User: The target is a DUF4325 domain-containing protein from Gammaproteobacteria, possibly just one domain of it.

Target sequence: MSNKTIVLQEYCKYMYGRYRSDGDHSAQAFREDVLIPEIEQNGTVTVDITMDYGLASSCLEEAFGGLVRQTEWDADEVLNRVNIVSEDYGSVNSAITFIKGAKK

Starting minibinder, 67 residues: SDDPNTPEGKKIIKKVEELAEELIKKIEEKEDVTPEEEQTIKNIRKIVKLAKKKPKIALLVLLDYYQ

This is the structural model for those sequences.
Amino acid sequence: MSNKTIVLQEYCKYMYGRYRSDGDHSAQAFREDVLIPEIEQNGTVTVDITMDYGLASSCLEEAFGGLVRQTEWDADEVLNRVNIVSEDYGSVNSAITFIKGAKK
Amino acid sequence: SDDPNTPEGKKIIKKVEELAEELIKKIEEKEDVTPEEEQTIKNIRKIVKLAKKKPKIALLVLLDYYQ
Repeated sequence: MSNKTIVLQEYCKYMYGRYRSDGDHSAQAFREDVLIPEIEQNGTVTVDITMDYGLASSCLEEAFGGLVRQTEWDADEVLNRVNIVSEDYGSVNSAITFIKGAKK
Repeated sequence: SDDPNTPEGKKIIKKVEELAEELIKKIEEKEDVTPEEEQTIKNIRKIVKLAKKKPKIALLVLLDYYQ
């Protein structure tokens, strides 16, 4: 297995909304179009979630809690495969908490 | 499009400014503002600046903070 680095700011300048119906660069779109495929291809990913305008809790929950809800992976597997980094430590802690709290 | 120089764009800029001020005031009313809340205030101020270029996008980004 290898590791891939994903830089959220390179995927989109602005993220808003949980679902694709909310916009082109929603948390769901990022999870489905980038996160899941890259985890499946590489086994592990490092995700830099630093964003110029920050990320709301709803987006963090949908992107990362959604990995648990929408895949075969449980929270422990997601945490083993996904290394979350940011200049904003609070966002990293929130994302980890959302992964741990998500239910299938 | 997302043009700040139209009457619609100018109204959206003002709305973003009003909502941002409201959010910042609610956060700052707390006795102990956490480092995470301080970062949220900084991000909200950046979103207000964004509104002057992309008012519709700025409004959408800001509204996520209300959820």

What is the site like?

Expert: It includes target loops carrying Tyr14, Tyr16 and the stretch from Met51 to Ala56, with helical residues such as Ser57 and Phe98 alongside. The binder faces it with helices 2 and 3. All structures and outcomes here are computed, not measured. Each design is compared with the parent, the best so far.

User: Binder Thr40, in helix 2, has no steady contact, while Tyr65, in helix 3, touches target Ala56 and hydrogen-bonds to the Tyr53 backbone. What does changing threonine 40 to aspartate and tyrosine 65 to glutamate do to predicted binding?

Expert: It greatly strengthens predicted binding, and this becomes the parent. The binder shifts, with Glu65 touching target Ala56 and hydrogen-bonding to Ser58. Binder Asp40 has no steady partner yet either edit could be responsible.

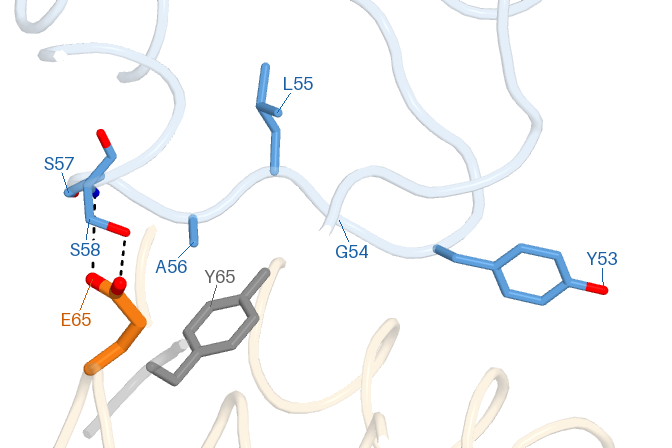
Tyrosine 65 to glutamate, with the old side chain gray, the new one orange, and target Tyr53 through Ser58 blue. Throughout, dashed lines are the polar contacts of just the one model drawn; a bond that most other predictions lack is treated as absent in the text.

User: Binder Gln39, in helix 2, rests against target Asp88 and Gly90. Is glutamine 39 to valine likely to make the binder stickier?

Expert: No, it is predicted to be less sticky. Valine keeps only target Gly90, probably being too short and nonpolar to engage Asp88.

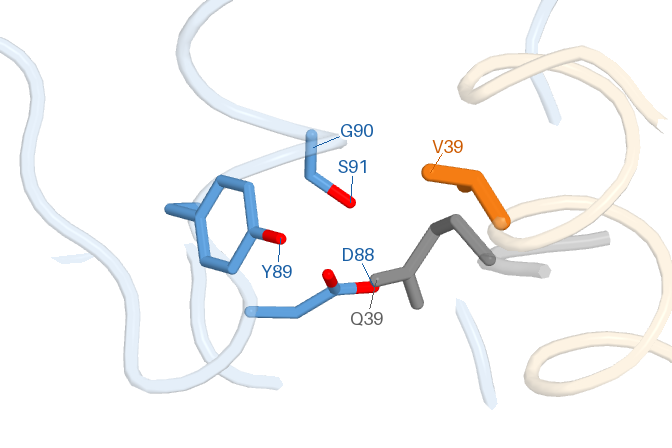
Glutamine 39 to valine, near target Asp88 and Gly90.

User: In binder helix 3, Ala58 has no steady contact and Asp64 grazes target Tyr16. Does changing alanine 58 to serine and aspartate 64 to valine make a weaker predicted binder?

Expert: No, a stronger one is predicted, and both edits carry forward. Binder Val64 lies against target Tyr14 and Tyr16, while the serine brushes Tyr53. In the shifted pose, binder Glu36 meets target Ser94, Thr97 and Phe98. A nonpolar side chain plausibly suits the tyrosine rings better than a carboxylate, though neither edit is tested alone.

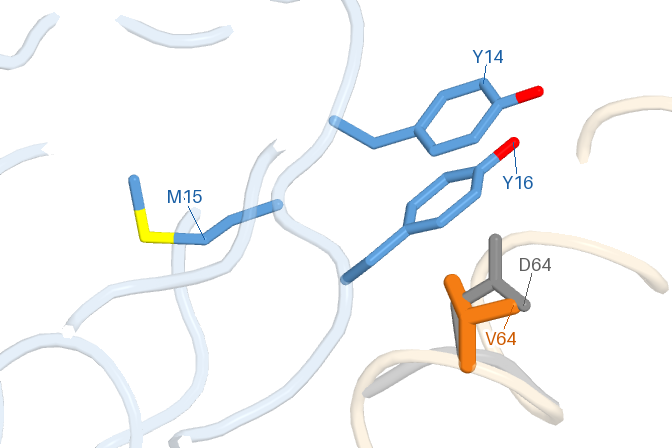
Aspartate 64 to valine, near target Tyr14 and Tyr16, with the old binder overlaid on the new pose.

User: Binder Ile47, in helix 2, and Lys54, in a loop, only skim target Tyr53. Does changing isoleucine 47 to phenylalanine and lysine 54 to isoleucine strengthen or weaken the modelled complex?

Expert: It weakens the modelled complex sharply. The phenylalanine reaches target Gly54 and Leu55, and the isoleucine reaches Tyr14. However, the binder moves, losing contacts with target Ser57, Ser94 and Thr97. The added bulk may displace helix 2.

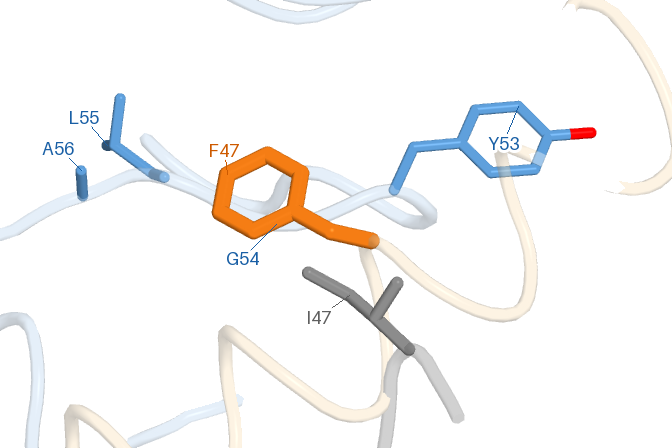
Isoleucine 47 to phenylalanine, near target Gly54 and Leu55.

User: Binder Ile57, in helix 3, touches target Tyr53, and binder Glu65 now hydrogen-bonds to the target backbone at Met15 and Ala56. What does changing isoleucine 57 to tyrosine and glutamate 65 to phenylalanine do?

Expert: It greatly weakens predicted binding. The new rings touch target Tyr53 and Ala56 respectively, but the glutamate's hydrogen bonds disappear. The contacts do not settle which edit is responsible.

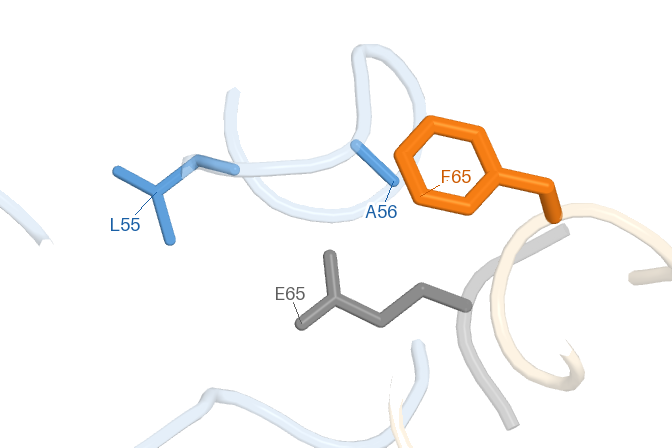
Glutamate 65 to phenylalanine, near target Leu55 and Ala56, with the old binder overlaid on the new pose.

User: Binder Leu50, in helix 2, leans on target Tyr53, and binder Leu60, in helix 3, on target Tyr14. Is changing leucine 50 to valine and leucine 60 to phenylalanine likely to make it stickier?

Expert: No, it is predicted to be far less sticky. No reliable pose emerges, so poorer packing against those tyrosines is only a guess.

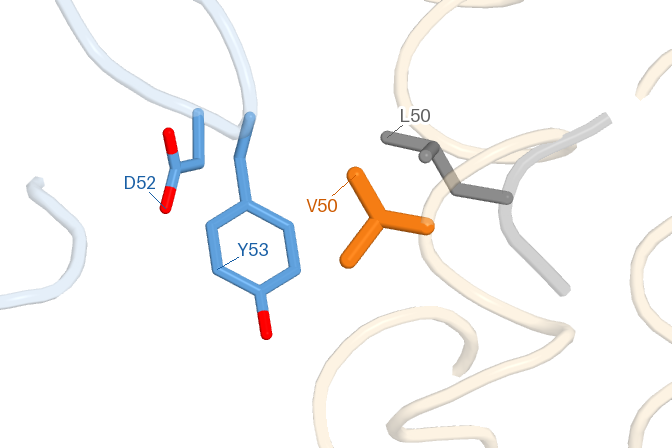
Leucine 50 to valine, near target Asp52 and Tyr53.

User: Binder Glu36, in helix 2, lies across target Ser94, Thr97 and Phe98. Does glutamate 36 to alanine make a weaker predicted binder?

Expert: Yes, a much weaker one is predicted. Alanine retains only target Phe98, and new contacts elsewhere do not compensate. This lone edit suggests that glutamate's reach or polarity matters along the target helix.

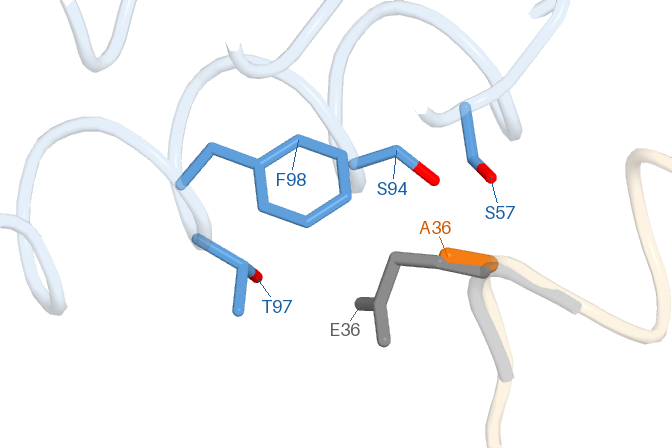
Glutamate 36 to alanine, near target Ser94, Thr97 and Phe98.

User: Binder Asp40 now hydrogen-bonds to the side chain and backbone of target Ser57, while binder Ile57 touches target Tyr53. Does changing aspartate 40 to histidine and isoleucine 57 to phenylalanine strengthen or weaken the modelled complex?

Expert: Neither, by prediction, so the parent stays. The pose shifts, leaving the histidine without a steady partner and the phenylalanine against target Tyr14 and Tyr16. New packing may offset the lost hydrogen bonds.

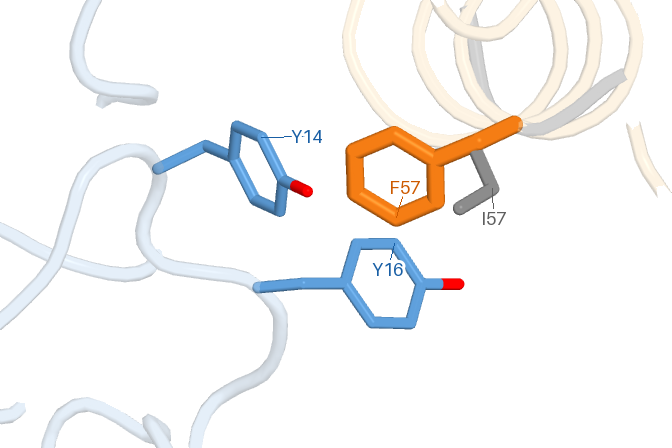
Isoleucine 57 to phenylalanine, near target Tyr14 and Tyr16, with the old binder overlaid on the new pose.

User: Binder Asp40 bonds to target Ser57, and binder Glu65 to target Met15 and Ala56. What does changing aspartate 40 to serine and glutamate 65 to leucine do?

Expert: Predicted binding falls steeply, with no dependable pose. Removing both carboxylates may cost too many polar anchors at once.

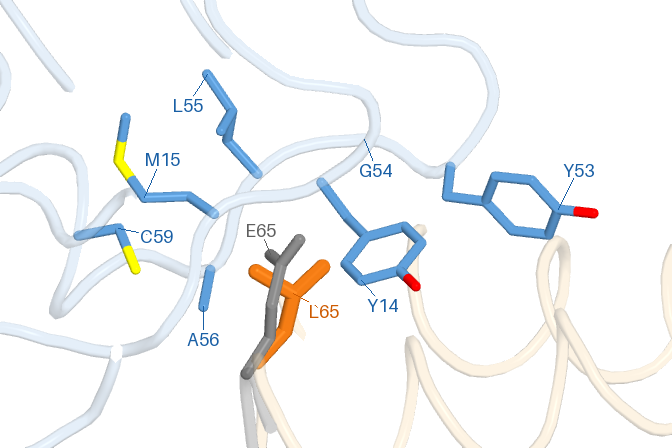
Glutamate 65 to leucine, overlaid on the parent's pose near target Met15 and Ala56.

User: Binder Leu50 touches target Tyr53, and binder Glu65 holds those same backbone bonds. Is changing leucine 50 to arginine and glutamate 65 to phenylalanine likely to make it stickier?

Expert: No, it is expected to be much less sticky. The binder's placement is uncertain, so contacts cannot explain the loss.

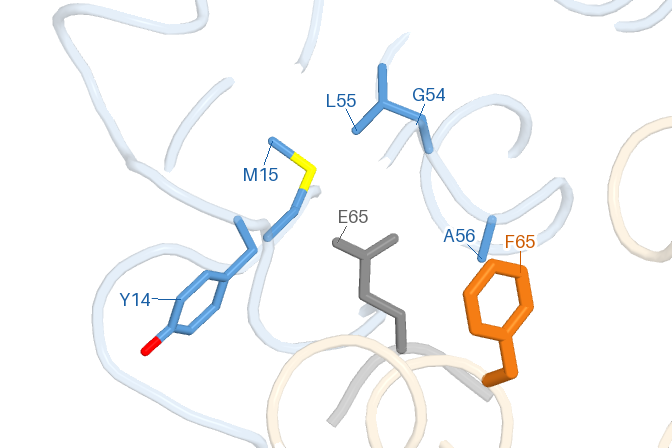
Glutamate 65 to phenylalanine, overlaid on the parent's pose near target Met15 and Ala56.

User: Binder Ser58 brushes target Tyr53, while binder Glu65 bonds to the target backbone. Does changing serine 58 to isoleucine and glutamate 65 to valine make a weaker predicted binder?

Expert: Yes, far weaker in the prediction, with no trustworthy pose. Both replacements branch close to the backbone and might fit helix 3 poorly.

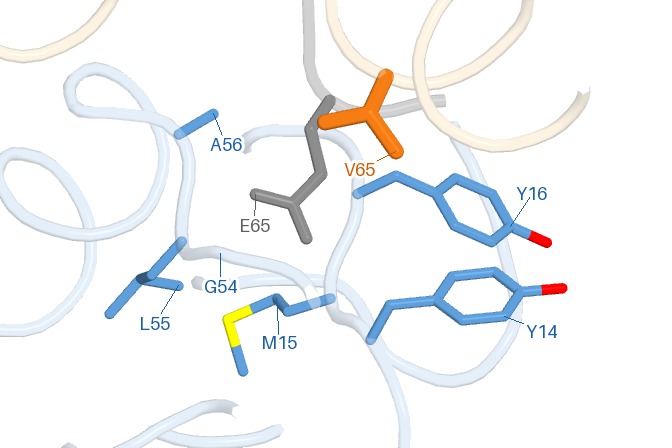
Glutamate 65 to valine, near target Met15 and Ala56.

User: Binder Glu36 meets target Ser94, Thr97 and Phe98, and binder Asp40 bonds to target Ser57. Does changing glutamate 36 to lysine and aspartate 40 to glutamate strengthen or weaken the modelled complex?

Expert: It severely weakens the modelled complex, leaving the pose unresolved. The charge reversal, the longer acid, or both may disturb helix 2's contacts.

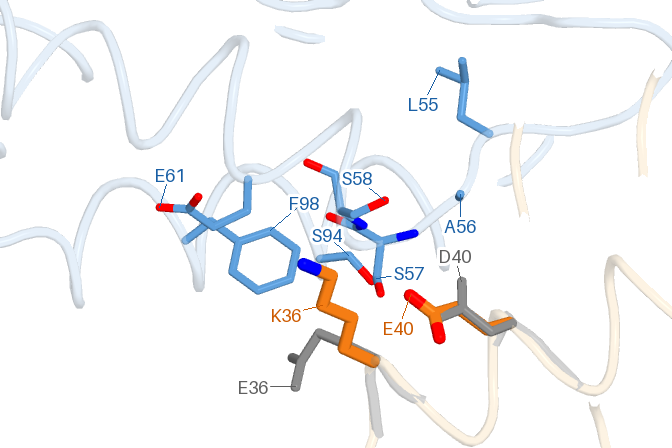
Glutamate 36 to lysine and aspartate 40 to glutamate, overlaid on the parent's pose near target Ser57, Ser94 and Phe98.

User: Binder Glu65 bonds to the backbone of target Met15 and Ala56. What does glutamate 65 to tyrosine do?

Expert: It strengthens predicted binding, giving a new parent. The restored tyrosine rests on target Ala56, and binder Ile57 gains target Tyr14. The glutamate's hydrogen bonds thus appear dispensable, perhaps because the ring packs better. This also hints that the first design's gain comes from binder Asp40, although the surroundings differ.

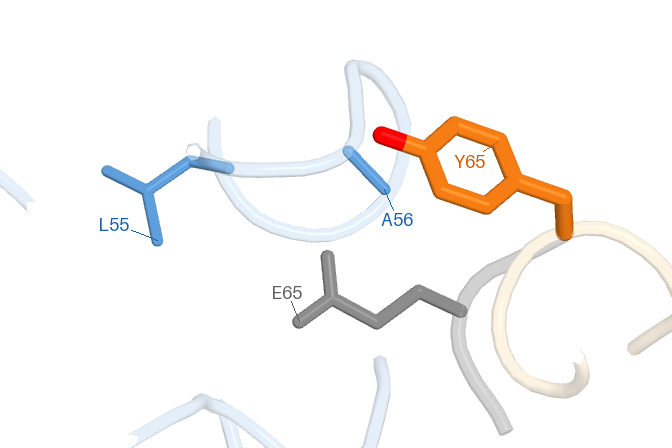
Glutamate 65 to tyrosine, near target Leu55 and Ala56, with the old binder overlaid on the new pose.

User: Binder Ile57 now touches target Tyr14 and Tyr53. Is isoleucine 57 to arginine likely to make it stickier?

Expert: No, predicted binding is about unchanged, and the parent stays. Arginine touches both tyrosines, its long carbon stem probably standing in for isoleucine.

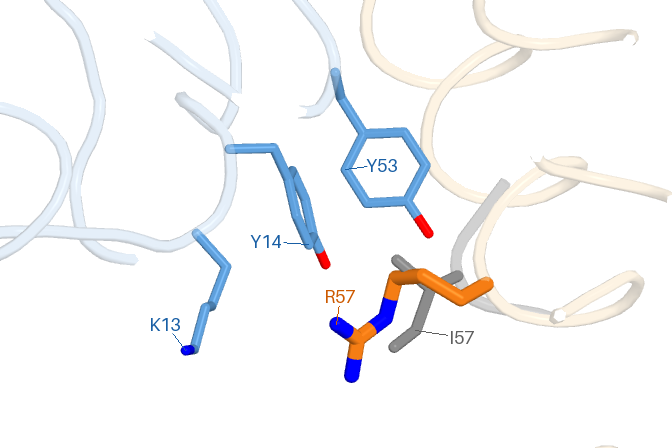
Isoleucine 57 to arginine, near target Tyr14 and Tyr53.

User: Binder Glu36 spans target Ser94, Thr97 and Phe98, and binder Tyr65 covers target Ala56. Does changing glutamate 36 to phenylalanine and tyrosine 65 to tryptophan make a weaker predicted binder?

Expert: Yes, a far weaker one is predicted, without a reliable pose. Either bulky ring might be hard to accommodate.

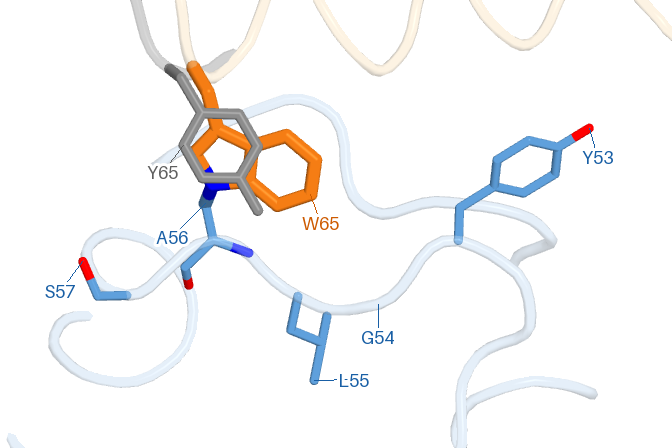
Tyrosine 65 to tryptophan, near target Tyr53 through Ser57.

User: Binder Lys46, in helix 2, hydrogen-bonds to the backbone of target Asp52, and binder Ser58 grazes target Tyr53. Does changing lysine 46 to glutamine and serine 58 to lysine strengthen or weaken the modelled complex?

Expert: It greatly weakens the modelled complex, and no clear placement emerges. A lost backbone bond or crowding near target Tyr53 could be responsible.

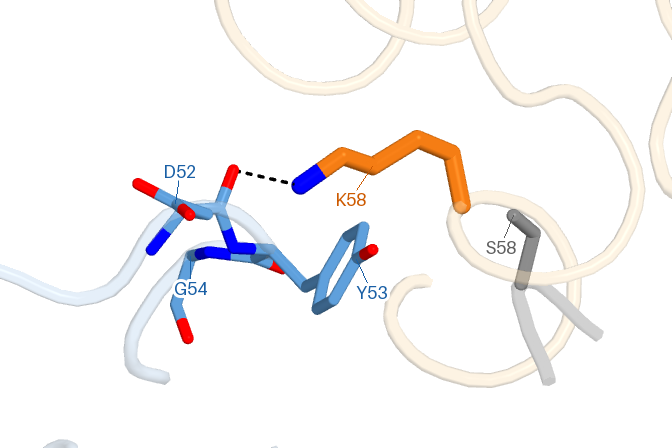
Serine 58 to lysine, near target Asp52 and Tyr53.

User: Binder Ile47 skims target Tyr53, while binder Gln67, at the chain's end, touches target Asp22 and bonds to the Tyr16 backbone. What does changing isoleucine 47 to leucine and glutamine 67 to valine do?

Expert: Predicted binding holds about steady, so neither edit is kept. Leucine settles against target Tyr53, and valine against Tyr16 and Asp22. Added packing may balance the missing hydrogen bond.

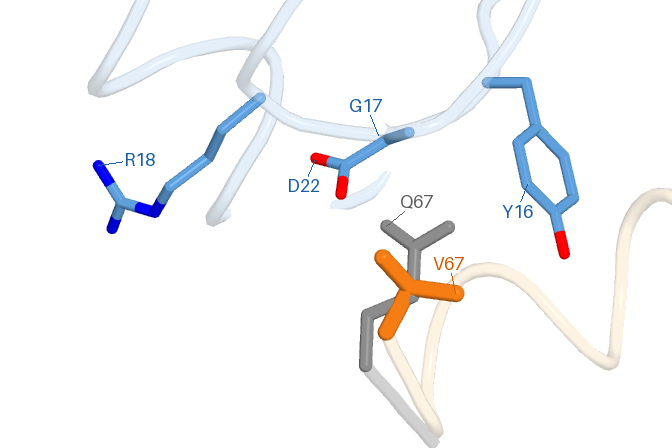
Glutamine 67 to valine, near target Tyr16 and Asp22.

User: Which design is best overall?

Expert: It carries threonine 40 to aspartate, alanine 58 to serine and aspartate 64 to valine, with binder Tyr65 restored. It is predicted to bind far better than the start, with a confidently modelled interface.

Final sequence: SDDPNTPEGKKIIKKVEELAEELIKKIEEKEDVTPEEEQDIKNIRKIVKLAKKKPKISLLVLLVYYQ

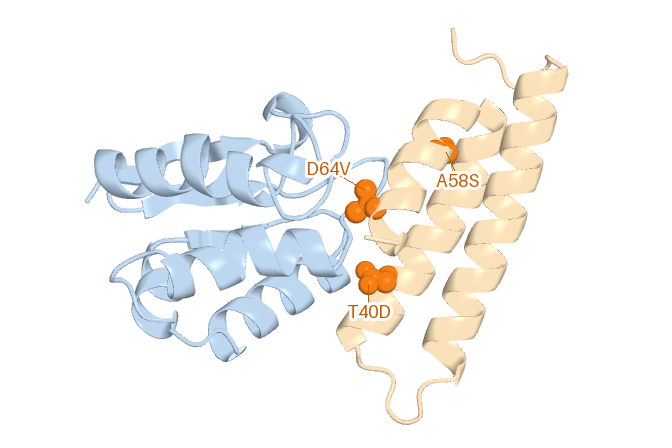
The whole final complex, with the target pale blue, the binder pale orange, and side chains that differ from the start as orange spheres.

User: What does this target want from a binder?

Expert: The predictions favor a largely polar face on helix 2. Binder Glu36, whose reach covers target Ser94, Thr97 and Phe98, and binder Gln39, which bonds to target Asp88, are both supported by single edits. Binder Asp40, Asn43 and Lys46 hydrogen-bond to the target backbone at Ser57, Leu55 and Asp52 respectively.

Against the target's tyrosines, they favor nonpolar packing from binder Leu50, Ile57, Val61 and Val64, though position 57 also accepts arginine. Over target Ala56, tyrosine is preferred to glutamate at binder position 65.

They argue against small nonpolar residues at binder positions 36 and 39. Extra bulk at 47, 58 or 60, and replacing Lys46 or Leu50, also look risky, as do phenylalanine, tryptophan, leucine and valine at 65, but those warnings rest on paired edits.